Redesigning an antibody Fv against an allene oxide cyclase barrel-like protein

The target was an allene oxide cyclase barrel-like domain-containing protein from Actinomycetes, with the sequence: MLELRMIEKTTKIHMNMEVDPRHVPVGWVALYFDDLYDESGTELIGKAYGVNHAIGERKSDGHMIQYVTEQFHLEDGSLCAEGPMDRQAVIAQEWVQIPVKGTAGIYLGMSGLWSWRLIDLTDPLIPLVSNIKLGP

The starting binder was an antibody Fv, with the sequence: VH: QVQLQESGPGLVKPSETLSLTCAVSGYSISSDNKWGWIRQPPGKGLEWIGSISYSGSTYYNPSLKSRVTISVDTSKNQFSLKLSSVTAADTAVYYCAGLASLRHAFFNWGQGTLVTVSS VL: QSVLTQPPSVSAAPGQKVTISCSGSSSKIGDLEISWYQQLPGTAPKKLIYDNSRRASGIPDRFSGSKSGTSATLGITGLQTGDEADYYCGTEDDKGLWVFGGGTKLEIK

Predicted complex (target, then binder):
């Protein structure tokens, strides 16, 4: 069992359309680039990049469902997470859980869960707590 | 770190145009959010003047709207304020600030610059 | 345009607690997100609270915010002399127009 505890901060984001970020439409896409820091948020330990795609409203509550793909690049290997997420939970700063697998280095052959939440939605660098728990 | 810094003349004559520029570092003003001007007369409270979005849309305080122009220069990563036909009532500390559109809150402020309207 | 009303001043001794109210002149404040700003003497304002009750990063938990009906409240416990400042509430309406409260001066005796 292996655990990574990180802070992510967005250095660059590109969107395919101008939106009200609280009410994004189906087809909205954001491509983003993050720096990965240790748990203290001070030491740069890697980089990540990913895509968010607004795919449709959930019938039960009308919440926008996004599909995320994020790749993590660390000194000792790489991982890839992807899955659906509830945008309303994201912007409410709730914990979000996404499946993840190791794709290179010491993580190869491992799988688990990427758990994250936003820390401060008024920070333009969009900081988030990012925890990955892996097993064989 | 995102930083904002005001610049411009500290003294403006009555009836002329007050002109200020805010330089933003550590964040692209065309990427997201809104960028705003707030003023504070000596000993008084904060008054929002107006804002401009990353896409160029402008929002002005209705009490000032006829005299205010806010614009952006994306190549310099700067935005600016022009306030025409000033009087002594426009003497204030002027702040620039970033406004987080996702949560309707100002996230960073410049240090402020005093502008005095006097003959 | 909406008006946000704050008491002009409040005071308390070190270690005590205070609350600062922010009342809207229209029912629209019930639907709007309220944020709070601290302005220490001679400095620019800084964010404290957003979305009615969420602390900005780096703000200690003795600062709290709440909203009920058309009124928002900033709470400060364990008062320290460094908390002596002006406090402003603010909100952005659904048309992108911003308003600040009149400000509250906190005096620590």
């Amino acid at each position: 069992m292996l655990e990574l505890r990180m802070i992510e901060k967005t250095t660059k984001i590109h969107m395919n359309m101008e939106v009200d970020p609280r009410h994004v439409p189906v087809g909205w896409v954001a491509l983003y680039f993050d720096d990965l820091y240790d748990e203290s948020g001070t030491e740069l330990i890697g980089k990540a990049y990913g895509v968010n795609h607004a795919i449709g409203e959930r019938k039960s509550d009308g919440h926008m469902i996004q599909y995320v793909t994020e790749q993590f690049h660390l000194e000792d290997g790489s991982l890839c997470a992807e899955g659906p997420m509830d945008r309303q939970a994201v912007i409410a700063q709730e914990w979000v859980q996404i499946p993840v697998k190791g794709t290179a280095g010491i993580y190869l052959g491992m799988s688990g869960l990427w758990s994250w939440r936003l820390i401060d939605l008024t920070d333009p660098l969009i900081p988030l707590v990012s925890n990955i728990k892996l097993g064989p | 770190q995102v930083q904002l810094q005001e610049s411009g003349p500290g003294l403006v004559k009555p009836s002329e145009t007050l002109s200020l520029t805010c330089a933003v570092s550590g964040y692209s003003i065309s990427s997201d959010n809104k960028w705003g001007w707030i003023r504070q007369p000596p000993g008084k409270g904060l008054e929002w003047i107006g804002s401009i979005s990353y896409s160029g849309s402008t929002y002005y305080n209705p009490s000032l709207k006829s005299r205010v122009t806010i614009s952006v220069d994306t190549s310099k990563n700067q935005f600016s304020l022009k306030l025409s036909s000033v009087t002594a009532a426009d003497t204030a500390v002027y702040y620039c600030a970033g406004l987080a559109s996702l949560r309707h809150a100002f996230f960073n402020w410049g240090q402020g610059t005093l502008v005095t309207v006097s003959s | 345009q909406s008006v946000l009303t704050q008491p002009p001043s409040v005071s308390a001794a070190p270690g005590q607690k205070v609350t600062i109210s922010c009342s809207g002149s229209s029912s629209k404040i019930g639907d709007l997100e309220i944020s709070w700003y601290q302005q220490l003497p001679g400095t620019a304002p800084k964010k404290l609270i957003y979305d009615n009750s969420r602390r900005a990063s780096g703000i200690p938990d003795r600062f709290s915010g709440s909203k009920s009906g058309t009124s928002a409240t900033l709470g400060i416990t364990g008062l320290q002399t460094g908390d002596e400042a002006d406090y402003y509430c603010g909100t952005e309406d659904d048309k992108g127009l911003w308003v600040f409260g009149g400000g509250t001066k906190l005096e620590i005796k």

The site considered here comprised target strand residues T11 to I13 and M15, loop residues between M17 and R22, the helical R87, I91 and A92 with neighboring Q93, and loop residues between D120 and L125. Antibody residues are marked HC for the heavy chain and LC for the light chain, and are numbered sequentially along each. All structures and binding effects were predicted by computation, and none should be taken as an experimental finding. Each round began from the best design so far, called the parent sequence. At the outset, the antibody could not be placed reliably on the target.

In round 1, upon the mutation HC Y27W in CDR-H1, the complex was predicted to form about as readily as before. Neither tyrosine nor the larger tryptophan gave a dependable binding geometry, so there were no contacts to compare. HC Y27 was retained.

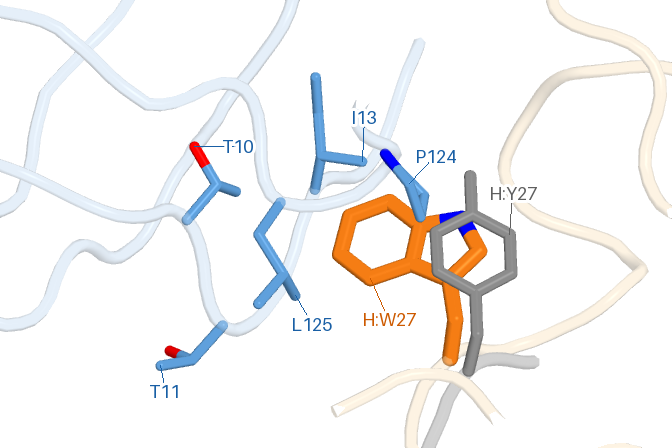
HC Y27W, with the old side chain in gray, the new one in orange, and target residues including I13, P124 and L125 in blue. These views use one predicted model apiece and draw its polar contacts as dashes; only those that persist from model to model count as bonds in the text.

In round 2, the complex bearing HC F107Y in CDR-H3 was predicted to be looser than that of the parent sequence. The mutation added a hydroxyl to a nonpolar ring, but with both designs uncertainly placed, no contact could explain the decline. It was discarded.

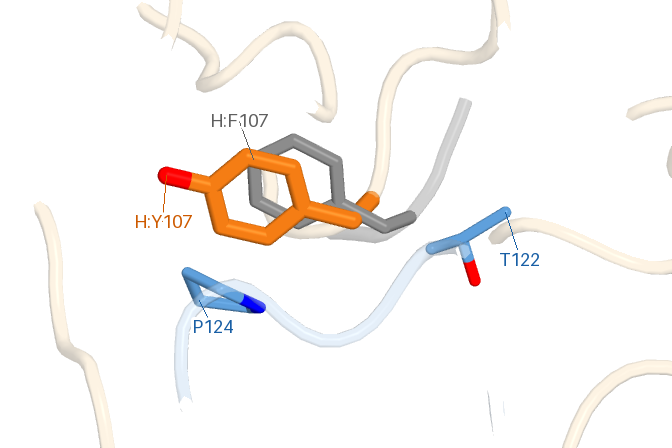
HC F107Y, shown with target T122 and P124.

In round 3, HC L102I in CDR-H3 pushed predicted binding upward. The antibody now took a well-defined position, with HC I102 resting against target P21, I91 and L121, nonpolar residues from three separate stretches of the chain. Isoleucine matches leucine in size but branches closer to the backbone, so the gain probably came from shape. This design became the parent sequence.

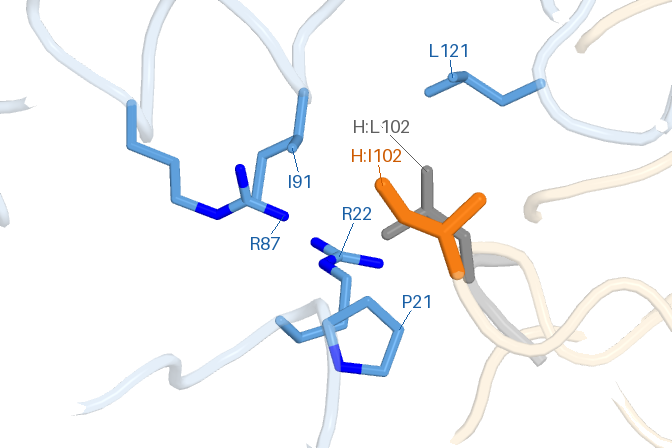
HC L102I, shown with target P21, R22, R87, I91 and L121.

In round 4, binding was modelled for HC Y54F in CDR-H2 together with HC F107L, and the pair hurt it severely. In the parent sequence, HC Y54 hydrogen-bonded to the backbone of target M17 and V19 and lay against E18, while HC F107 contacted target T122 and P124. With a hydroxyl gone from one position and a ring from the other, the antibody lost its defined placement. This round alone could not apportion the blame, and neither mutation was kept.

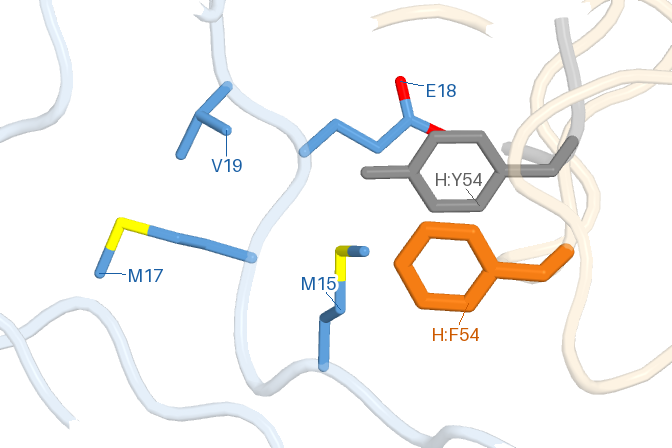
HC Y54F, shown with target M15, M17, E18 and V19.

In round 5, upon HC F107L alone, the complex was predicted to form far less readily. Placement again became uncertain, so this mutation was sufficient for a large loss, and the separate effect of HC Y54F remained unknown. Aromatic rings often stack well against proline, and leucine probably could not replace the flat face offered to target T122 and P124. HC F107 stayed.

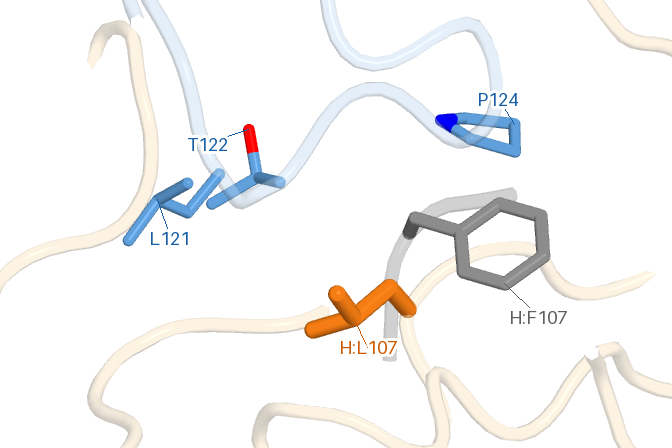
HC F107L, shown with target L121, T122 and P124.

In round 6, the complex bearing HC Y54I was expected to be looser than that of the parent sequence. An isoleucine side chain cannot make tyrosine's hydrogen bonds to the backbone of target M17 and V19, which may be why no reliable arrangement emerged. The mutation was dropped.

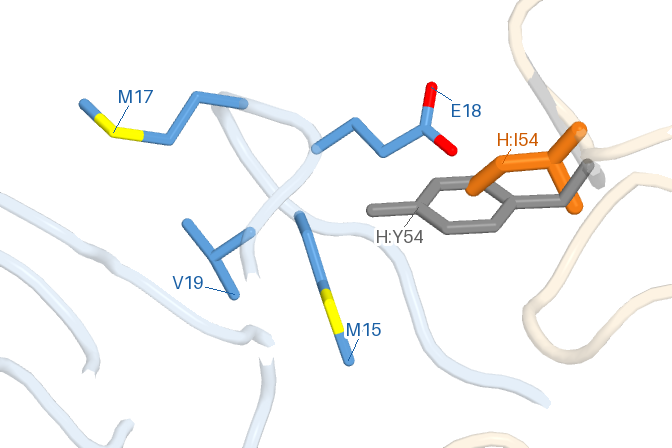
HC Y54I, shown with target M15 and M17 to V19.

In round 7, HC Y54K pushed computed binding downward. Lysine can donate hydrogen bonds and might in principle have paired with target E18, yet the antibody found no settled position. Taken with the isoleucine result, this suggested that the target loop preferred a polar group held on a rigid ring. HC Y54 was retained.

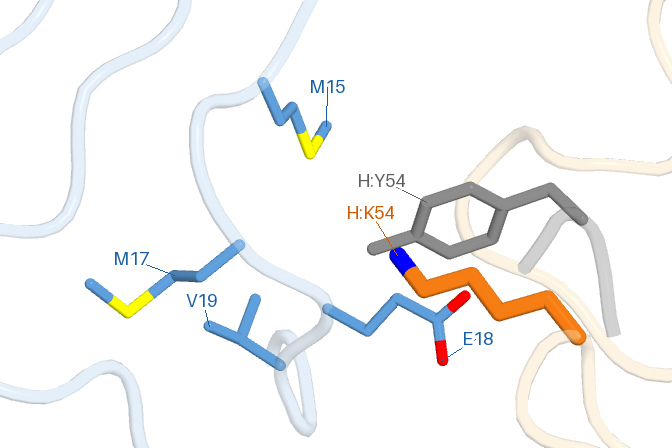
HC Y54K, shown with target M15, M17, E18 and V19.

In round 8, binding was modelled for LC R54L in CDR-L2, which hurt it. The arginine had hydrogen-bonded to the backbone of target A92 and leaned on Q93. The shorter, nonpolar leucine presumably could not serve this polar spot, and the binding geometry became uncertain. The parent sequence was unchanged.

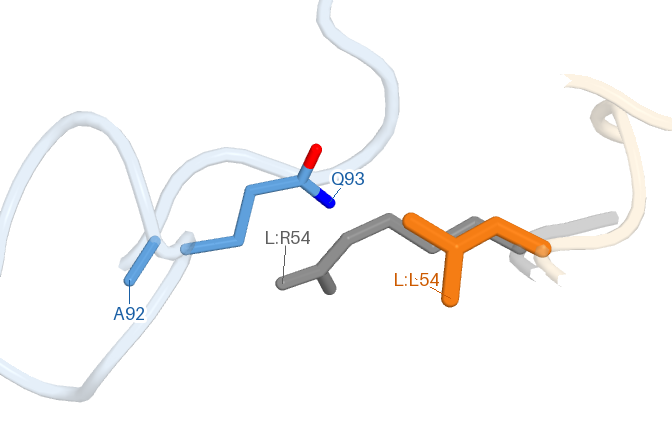
LC R54L, shown with target A92 and Q93.

In round 9, upon HC S101V in CDR-H3, the complex was predicted to form about as readily. Serine and valine both touched target P21, so the slightly larger, nonpolar side chain appeared to fit without finding a new partner. HC S101 was kept.

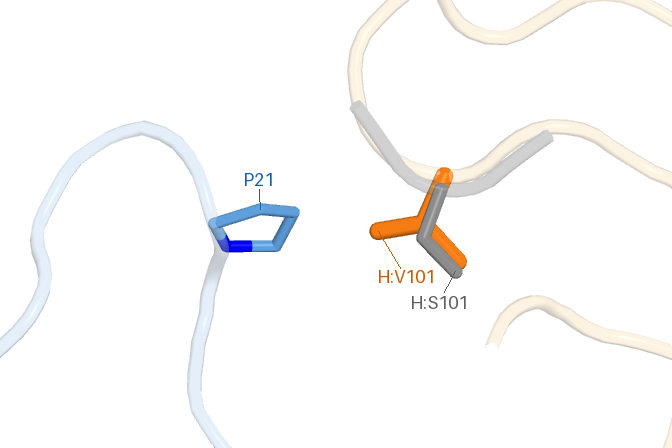
HC S101V, shown with target P21.

In round 10, the modelled complex bearing HC Y59W in CDR-H2 was about as tight as that of the parent sequence. Tyrosine had only grazed target E18, and tryptophan made no consistent contact, suggesting a position at the fringe of the interface. The mutation was not carried forward.

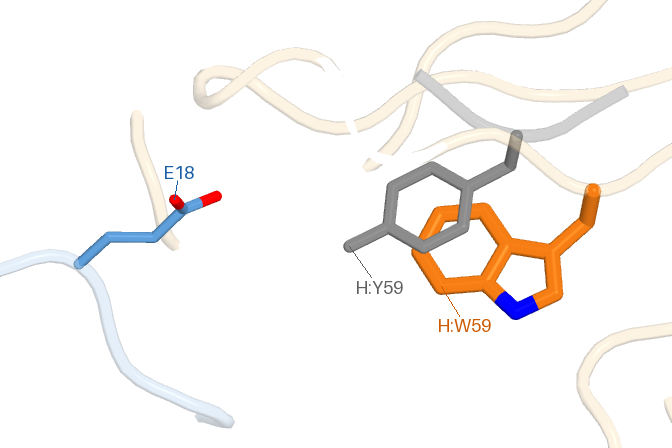
HC Y59W, shown with target E18.

In round 11, HC R103M in CDR-H3 pushed predicted binding sharply upward. The arginine had contacted target L121 and T122 and hydrogen-bonded to the backbone of I91, but it also held a positive charge near target R22. Methionine kept the packing while giving up both the hydrogen bond and the charge, so relief of repulsion was a plausible cause of the gain.

Elsewhere, HC Y54 gained contact with target M15, HC I102 met target R22, and HC H104 hydrogen-bonded to target D20. HC S55 stopped packing against target E18, and LC Y50 lost its interactions with target Q93 and D120. This design became the parent sequence.

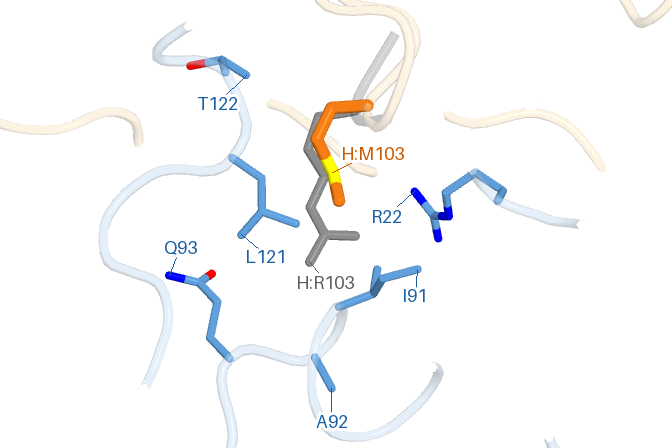
HC R103M, shown with target R22, I91 to Q93, L121 and T122.

In round 12, binding was computed for HC I102F, which hurt it greatly. Phenylalanine touched the same target residues as isoleucine (P21, R22, I91 and L121), so its partners alone did not explain the loss. However, HC D32, S53 and S101 lost interactions with target I13, E18 and P21, respectively, while HC V2, LC Y50 and LC S57 gained others along the target's D120 to L125 loop. The bulkier ring may have shifted the antibody across the site. It was rejected.

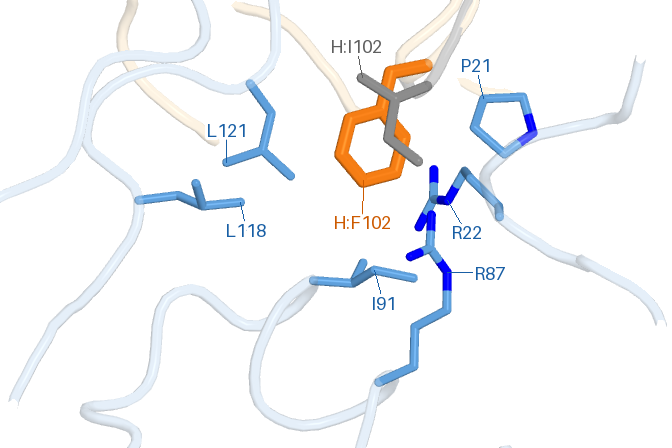
HC I102F, shown with target residues including P21, R22, I91 and L121.

In round 13, upon HC I102H, the complex was predicted to form far less readily. Histidine hydrogen-bonded to the backbone of target V19, lay against D20 and P21, and bonded through its own backbone to R22, but it no longer reached I91 or L121. HC S31 and D32 also lost contacts with the target strand carrying I13 and M15, and new contacts by HC V2 and LC Y50 did not compensate. A polar ring seemed poorly suited to bridging the nonpolar cluster, and HC I102 stayed.

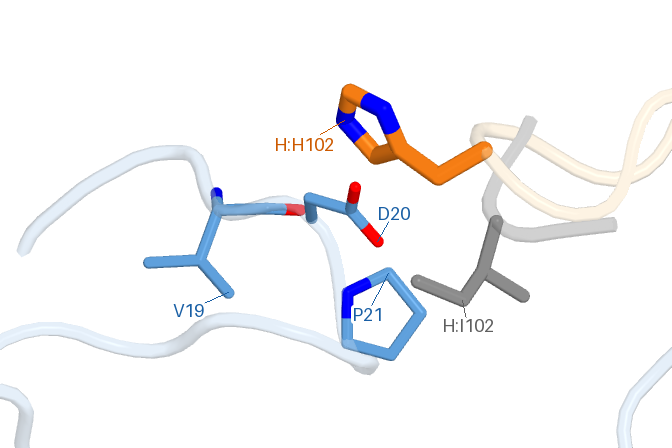
HC I102H, with the old binder laid onto the new pose, shown with target V19, D20 and P21.

In round 14, the complex bearing HC S31D in CDR-H1 and HC S57R in CDR-H2 was predicted to be tighter than that of the parent sequence. HC D31 exchanged serine's hydrogen bond to the backbone of target I13 for packing and a salt bridge with K12. Where HC S57 had only brushed target E18, arginine lay against it, formed a salt bridge and hydrogen-bonded to its backbone. HC D32 lost contact with target I13. Each mutation supplied a complementary charge, which probably helped, but neither was tested alone. Both entered the parent sequence.

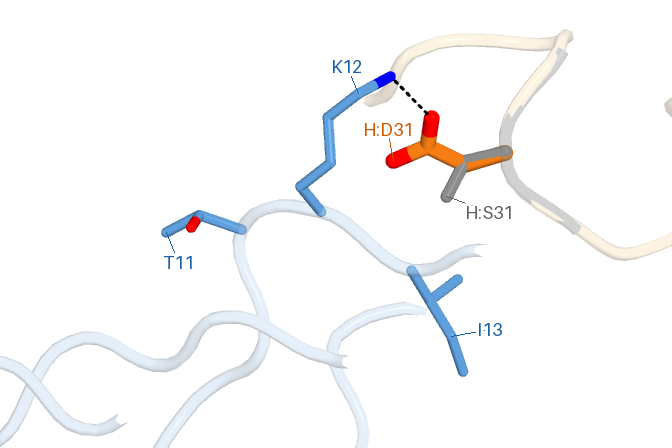
HC S31D, shown with target T11, K12 and I13.

In round 15, HC S101F pushed modelled binding steeply downward. Serine had touched only target P21, whereas phenylalanine also reached M15, V19 and W28, and CDR-H1 gained several contacts. However, the adjacent HC I102 lost its packing against target P21, R22 and I91. Since valine had been tolerated here earlier, the large ring probably won its contacts by displacing a more valuable neighbor. The mutation was discarded.

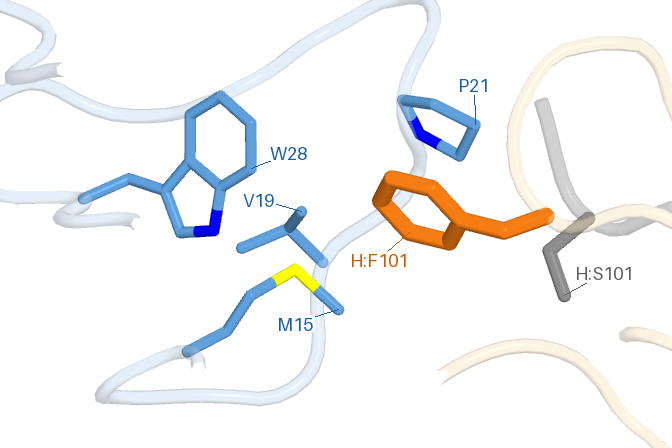
HC S101F, shown with target M15, V19, P21 and W28.

In round 16, binding was modelled for HC A105V in CDR-H3, which helped it. Alanine had made no lasting contact, while valine reached target T122. HC M103 gave up its contact with that threonine, and LC K47 lost a hydrogen bond to it. The two added methyl groups probably filled the space beside it well enough to outweigh those losses, and the mutation was kept.

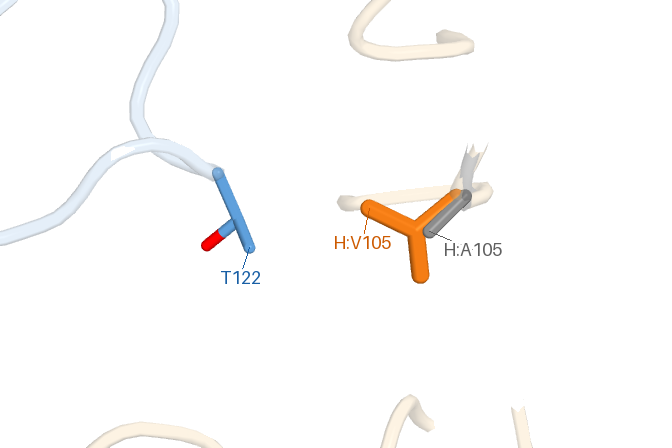
HC A105V, shown with target T122.

The best design overall thus carried HC S31D, S57R, L102I, R103M and A105V, with the LC unchanged. It was predicted to bind far better than the starting antibody, through a confidently modelled interface. Its sequence was: VH: QVQLQESGPGLVKPSETLSLTCAVSGYSISDDNKWGWIRQPPGKGLEWIGSISYSGRTYYNPSLKSRVTISVDTSKNQFSLKLSSVTAADTAVYYCAGLASIMHVFFNWGQGTLVTVSS VL: QSVLTQPPSVSAAPGQKVTISCSGSSSKIGDLEISWYQQLPGTAPKKLIYDNSRRASGIPDRFSGSKSGTSATLGITGLQTGDEADYYCGTEDDKGLWVFGGGTKLEIK

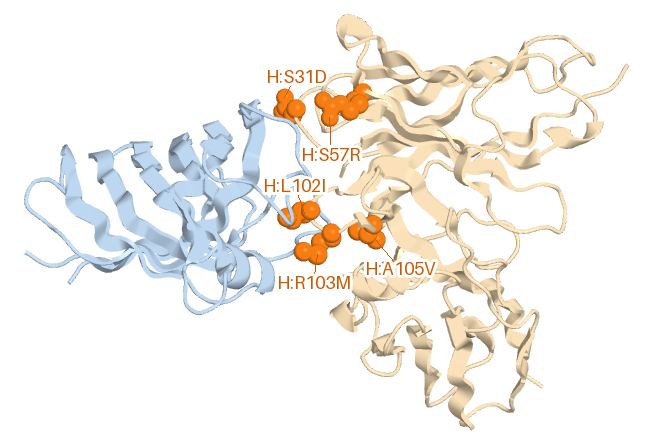
The whole final complex, with the target in pale blue, the antibody in pale orange, and side chains that differ from the start as orange spheres.

Taken together, the predictions favored an interface centered on a largely nonpolar CDR-H3. This meant isoleucine at HC 102 against target P21, I91 and L121, uncharged methionine at HC 103 against target L121, valine at HC 105 against target T122, and phenylalanine at HC 107 against target T122 and P124, with a small residue at HC 101.

Around that center, they favored polar groups: tyrosine at HC 54 beside target M15 and E18, and arginine at LC 54, which ended up hydrogen-bonded to target Q93 and the I91 backbone despite lying near R22. In the final model, LC E33 and D51 formed salt bridges with target R22, HC H104 hydrogen-bonded to target D20, and HC S53 and S55 did so to target E18. HC D31 and R57 were favored as a pair, although of their contacts only the packing of HC D31 against target K12 was still evident at the end.

The predictions argued against a positive charge at HC 103, a bulky ring at HC 101, and leucine, phenylalanine or histidine at HC 102. They also disfavored leucine or tyrosine at HC 107, isoleucine or lysine at HC 54, and leucine at LC 54.